# Designing a minibinder against membrane cofactor protein-like isoform X1

The target is membrane cofactor protein-like isoform X1 from *Pseudochaenichthys georgianus*.

Target sequence: MAASFLLLLTSVGLFLSAQAQDCSRPVGGENMGLKGDAVLLESFPDGKKVAFACDVGFVAAGGSASVTCTAGSWSALRMTCDKVDCKEPYVKFGHWDSGSRGPYTYKTTVTFKCNEGYRMTNSATITCEINERWEPELPKCEAVPADKTTTTKSPESTKKPTGRGHFNICLVREINDYYGMFDLFTAQWLDWS

Starting binder: SKEEGMRVFFGGLLRISEHVPDPELAKIFKEAVDAYEENGSKVDFVEYFEEIFKRIDFELFKLLHQMMLAAKNGDYKKALKLLEKIIKKIQQ

Co-folded model of the target and the binder:
Amino acid sequence: MAASFLLLLTSVGLFLSAQAQDCSRPVGGENMGLKGDAVLLESFPDGKKVAFACDVGFVAAGGSASVTCTAGSWSALRMTCDKVDCKEPYVKFGHWDSGSRGPYTYKTTVTFKCNEGYRMTNSATITCEINERWEPELPKCEAVPADKTTTTKSPESTKKPTGRGHFNICLVREINDYYGMFDLFTAQWLDWS
Amino acid sequence: SKEEGMRVFFGGLLRISEHVPDPELAKIFKEAVDAYEENGSKVDFVEYFEEIFKRIDFELFKLLHQMMLAAKNGDYKKALKLLEKIIKKIQQ
């Protein structure tokens, strides 16, 4: 009787000690937040893995962005978030024309021009992007064969004012109240974003 | 903060994308969320919203609008309640 009762108590105790424990919402570092729909939750089950993402204009540095819940405790978060800082762009056979001269933070733009005797083969304007890269890519200048540097005989742009919205007007005539609400939504989104 | 509100709003859109039965609409929601996670709020989301709103009824539009405003204003409890209403409605 006593031995059987002791076995029941120890079995119940082992069962309870094996139960998983939920974690509370993990605390991130500066300039970051929970990624995805994890931001919506206040409690996380044992074994759950969640990730942090840097705020806009910051880039991840250090180790893992993820943490895992184990028995009520989160693993260590190693990621930090540093302000985006693109390296000084260098363009062989070219030089700065306009835009930023530094420091180069998120969405900073720089425009280059090729030296005399060279022509640009790709985009002249680059932007410092979230991954600390210049997008679309660094400008490239290549030599122009002699006698080909310029001829401005054909210029004229028959450019018309940019037409716009005309197709949208034709497409939206079916639901006026609905599109009035969409215009309000859009205005409030643009004010926010 | 604006960043926290944006995360809450797009977290909500991610949740919606997982429950929408129309696979084309679910794809549009998911693409908007992926663009946000990759590029932040600088993406032109108006085109994504236009495509979404062409495909939803008036009541769902109102709930999405109210959820966006709640997230914008930092009222995250209200945003979560609105999200629950949205999920319930799309599961009907």

All structures here are models, and the effects on binding are estimates that no experiment has tested.

## Round 1: G11N

G11N is predicted to bind more weakly and is dropped. In the binder's first helix, G11 grazes target G36, D37 and L40, whereas asparagine finds no steady partner. The pose shifts, costing binder R7 its hydrogen bonds to the backbone of target A53 and C54. There may be little room for a side chain here.

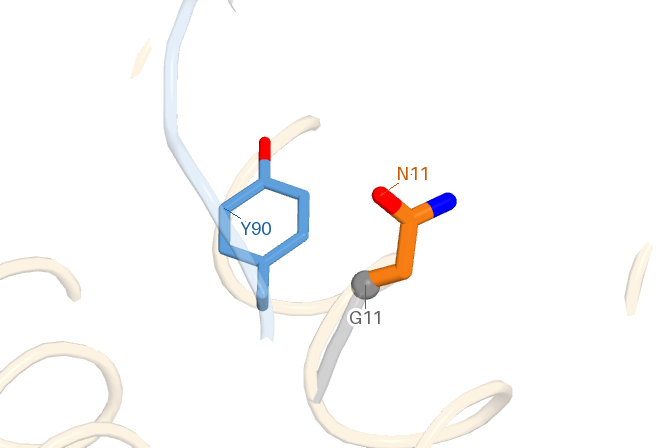
G11N near target Y90, with the old binder overlaid on the new pose, the old side chain gray, the new orange and the target blue. Throughout, dashed lines are the polar contacts of just the one model drawn; the description keeps to bonds found in a majority of the models.

## Round 2: D57L

With D57L, computed binding goes down sharply, so the aspartate stays. This binder loop residue has no lasting contact with the target, yet the variant cannot be placed reliably. The contacts offer no explanation, though the aspartate might support the binder's own fold.

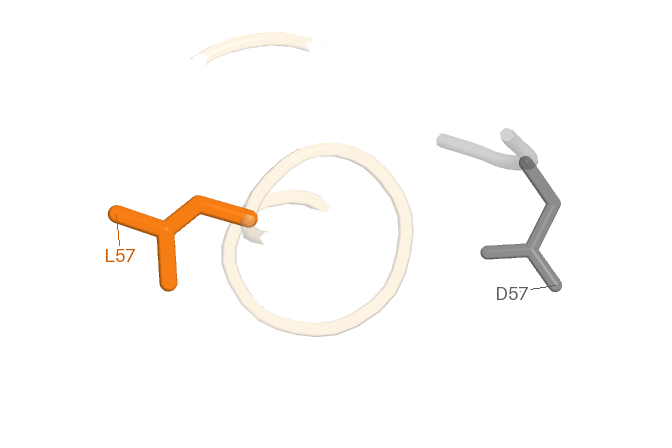
D57L overlaid on the earlier pose, with no target residue near enough to draw.

## Round 3: E18K/S41I/F45Q

E18K/S41I/F45Q is far less likely to bind, by the model, and is set aside. Binder E18 sits near the like-charged target D37, S41 brushes V56, and F45 in helix 3 rests on W189. The variant has no convincing pose. Replacing that ring with a polar amide is a plausible cost, but the substitutions cannot be judged separately.

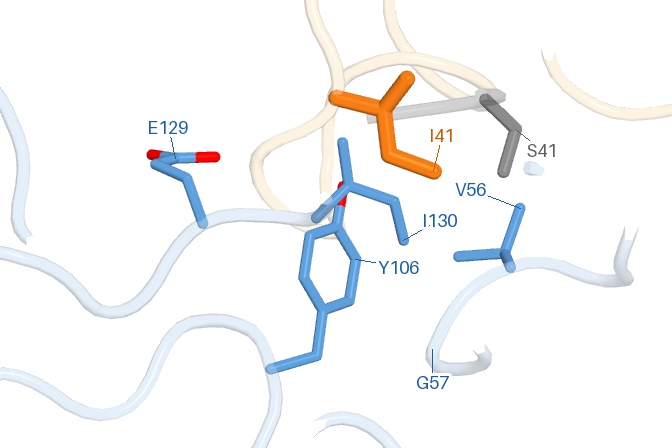
S41I overlaid on the earlier pose, near target V56, Y106 and I130.

## Round 4: M6F

M6F leaves computed binding about level, and methionine is retained. Either side chain lies against target W189, W192 and S193 from helix 1. This patch seems to accept a flexible or an aromatic hydrophobe equally well.

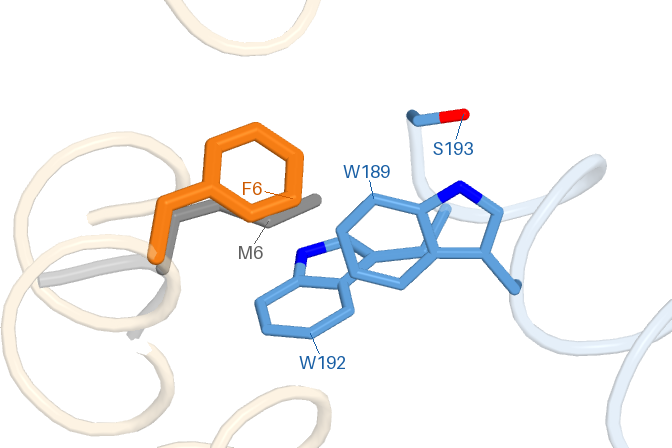
M6F with target W189, W192 and S193.

## Round 5: R7A/F9L/A71L

The modelled interface deteriorates badly with R7A/F9L/A71L, which is discarded. Binder R7 forms a salt bridge with target D55 and hydrogen bonds to the backbone of A53 and C54, none of which an alanine side chain can supply. Binder F9 lies on target W189 and W192, while A71 just reaches W192. No dependable pose emerges, and disruption of either region could be responsible.

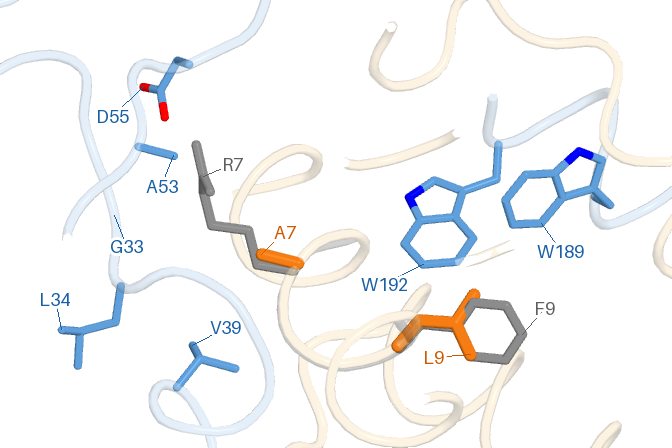
R7A and F9L overlaid on the earlier pose, with target residues including A53, D55, W189 and W192.

## Round 6: G12L/S41T/D57F

G12L/S41T/D57F is far inferior by the score, so the working design stands. Binder G12 skims target L40, S41 skims V56, and D57 has no steady partner. Such slight contacts do not explain why the pose becomes uncertain, although replacing D57 with a hydrophobe echoes round 2.

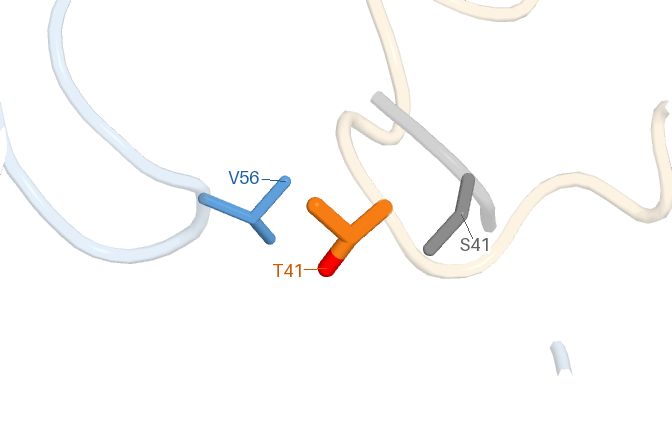
S41T overlaid on the earlier pose, beside target V56.

## Round 7: V8S/F45E/F53L

Computed binding falls steeply for V8S/F45E/F53L, and none of these is kept. Binder V8 only brushes target V39 and L40, but F45 covers W189 and F53 nestles against Y178, F182 and F185. The model finds no trustworthy placement for the variant. Stripping these rings from helix 3 and putting a charge beside a tryptophan probably suits this greasy surface poorly.

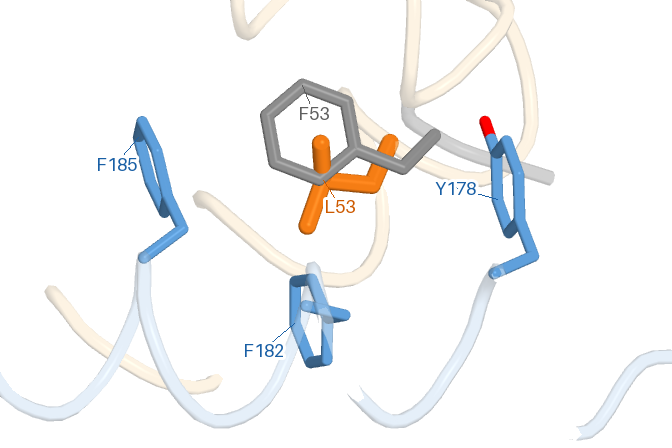
F53L overlaid on the earlier pose, with target Y178, F182 and F185.

## Round 8: L14K

L14K is predicted to bind more weakly, so leucine remains. From helix 1, L14 leans on target G36 and D37. Lysine might seem a natural partner for that aspartate, but it makes no stable contact, and binder R7 loses its hydrogen bond to the target C54 backbone. The position appears to value packing over charge.

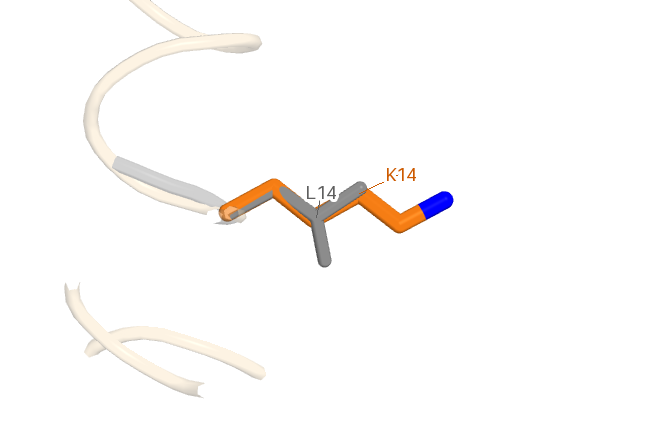
L14K with the old binder overlaid on the new pose and no target residue within drawing range.

## Round 9: F61Y

F61Y is about as likely to bind, by the model, and is not adopted. In helix 4, F61 fits among target Y178, M181, F182 and F185. Tyrosine keeps only F185 and adds a hydrogen bond to its backbone, while binder K62 loses touch with M181. The polar gain may roughly offset the lost packing.

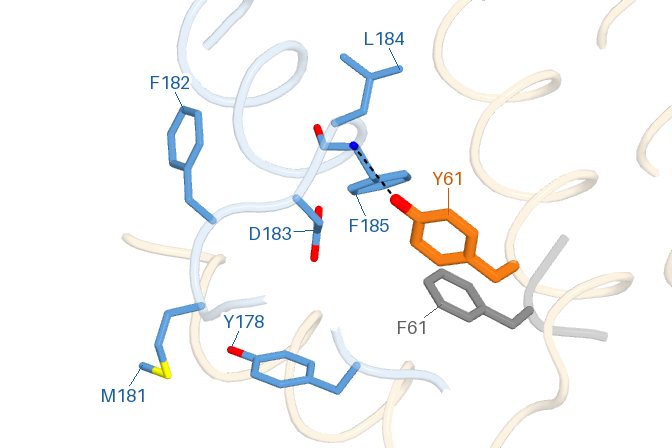
F61Y among target residues including Y178, M181, F182 and F185.

## Round 10: F9E

F9E is far less likely to bind, by the model, and is rejected. The binder's phenylalanine rests against target W189 and W192, and with glutamate no credible pose is found. This substitution stands alone, so position 9 clearly matters to the prediction, presumably because a carboxylate is costly to bury against tryptophans.

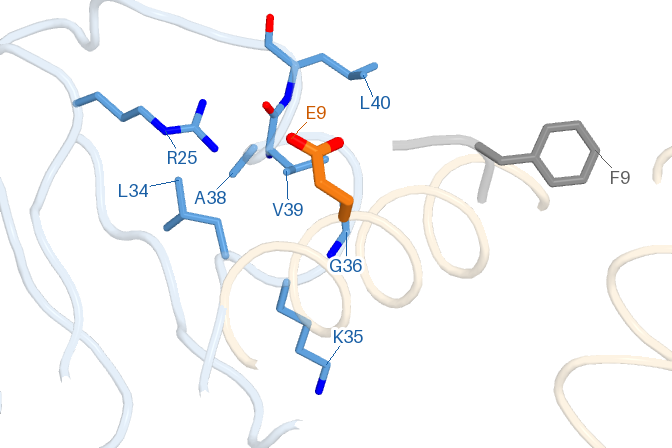
F9E overlaid on the earlier pose, with target residues including R25, K35, V39 and L40.

## Round 11: E3D/E18K/H65F

The modelled interface improves with E3D/E18K/H65F, which becomes the working design. Binder D3 still sits by the like-charged target D55 but adds a hydrogen bond to the V56 backbone. K18 turns a likely repulsion from target D37 into a salt bridge. In helix 4, F65 gives up the histidine's hydrogen bond to target Q188 and spreads across M181, L184, F185 and Q188, while binder K72 gains a hydrogen bond to Q188.

Each change makes chemical sense, but none can be credited alone. E18K also appeared in round 3, which suggests that the trouble there came from its companions.

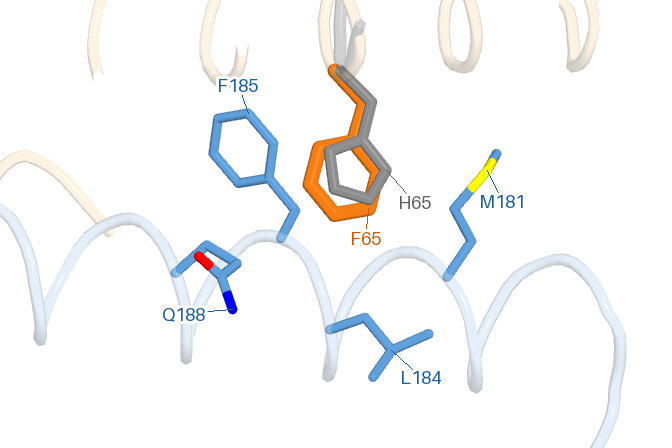
H65F with target M181, L184, F185 and Q188.

## Round 12: G40V

G40V is predicted to bind more tightly and is carried forward. The glycine, in a binder loop, grazes target V56 and Y106, but valine has no steady contact. Meanwhile the binder's N-terminus moves: K2 leaves target W192 to lie against D55 and hydrogen-bond to the V56 backbone, and S1 hydrogen-bonds to D55. The benefit therefore looks indirect, perhaps arising from a stiffer loop.

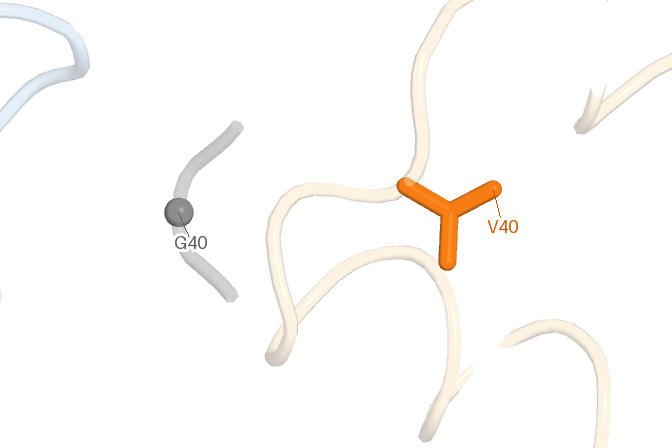
G40V with the old binder overlaid on the new pose and no target residue close enough to show.

## Round 13: G11F/G12Y/V43F

G11F/G12Y/V43F sends computed binding down sharply and is abandoned. The binder's glycines lie lightly against the target around L40, and neither replacement ring finds a lasting partner. F43, like valine, merely brushes target L190. The pose shifts, and binder S1 and K2 lose their hold on D55 and V56. As in round 1, added bulk on helix 1 may prevent a close approach.

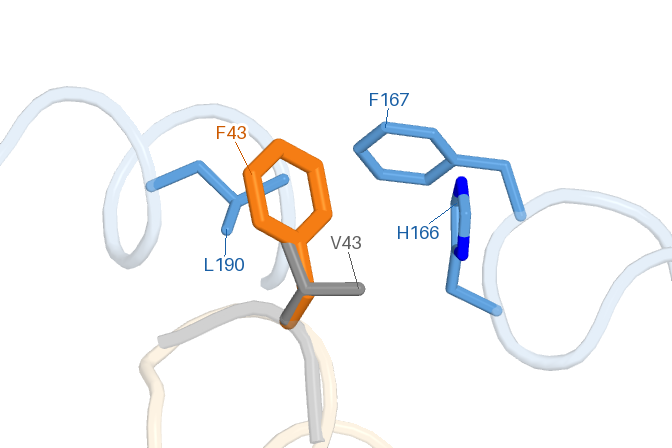
V43F with the old binder overlaid on the new pose, near target H166, F167 and L190.

## Round 14: F65Y

F65Y is roughly equivalent by the score, so the working design keeps phenylalanine. Tyrosine covers the same target M181, L184, F185 and Q188 but loses the contact F65 now has with V172, while binder K42 picks up W192. The hydroxyl finds no partner on the target, suggesting that the ring does the work.

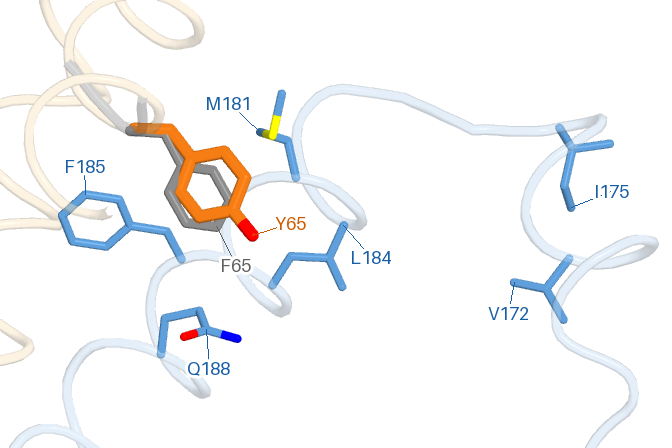
F65Y with target residues including V172, M181, L184, F185 and Q188.

## Round 15: R7W/F45M/M68W

R7W/F45M/M68W barely changes computed binding and is not taken up. Binder W7 retains target G33 and A53 but trades arginine's salt bridge and backbone hydrogen bonds for a hydrogen bond to D55. Position 45 moves from target W189 to Y179, and position 68 leaves Q188 and W192 for D177, M181 and F182, keeping F185. The pose has shifted, so this looks like a comparable alternative fit and says little about each substitution in the previous arrangement.

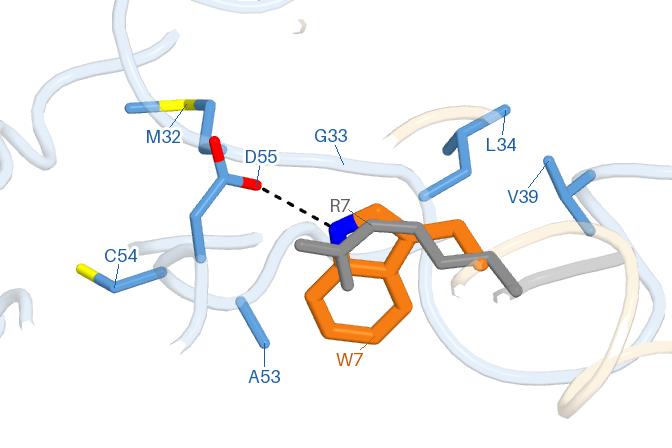
R7W with target residues including G33, A53, C54 and D55.

## What the target wants

The best design comes from round 12 and carries E3D/E18K/G40V/H65F. It is far superior to the start by the score, and its interface is modelled with confidence.

Final binder: SKDEGMRVFFGGLLRISKHVPDPELAKIFKEAVDAYEENVSKVDFVEYFEEIFKRIDFELFKLLFQMMLAAKNGDYKKALKLLEKIIKKIQQ

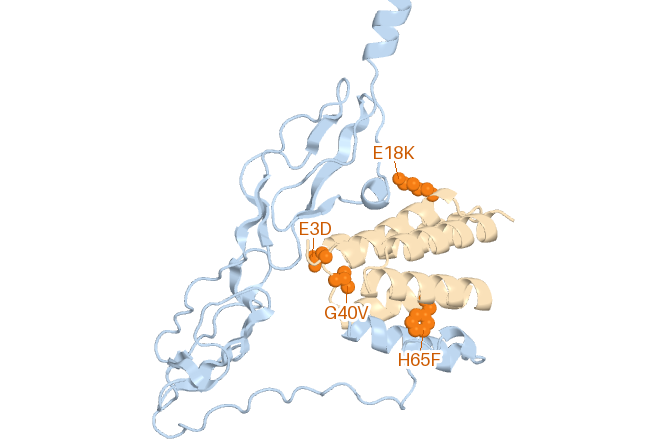
The final complex, with the target pale blue, the binder pale orange and the substituted side chains as orange spheres.

The predictions favor hydrophobic, largely aromatic cover for the target's surface from Y178 to W192. Binder M6, F9, F10, F45, F49, F53, F58, F61, F65 and M68 provide it, with K72 pairing with target D191 at the edge. Phenylalanine at 6 and tyrosine at 61 or 65 are tolerated without gain.

The target's acidic patch is met by positive charge, with binder R7 on D55 and R15 and K18 on D37, while the binder's N-terminus hydrogen-bonds to D55 and V56. The models also prefer glycine at 11, leucine at 14, valine at 40 and aspartate at 57, the last two for reasons that may be indirect.

They disfavor an acid at binder position 9, lysine at 14 and a hydrophobe at 57. Added bulk at 11 also looks unwise, as do bulk at 12 and polar residues at 45, although those last two were tried only in combinations.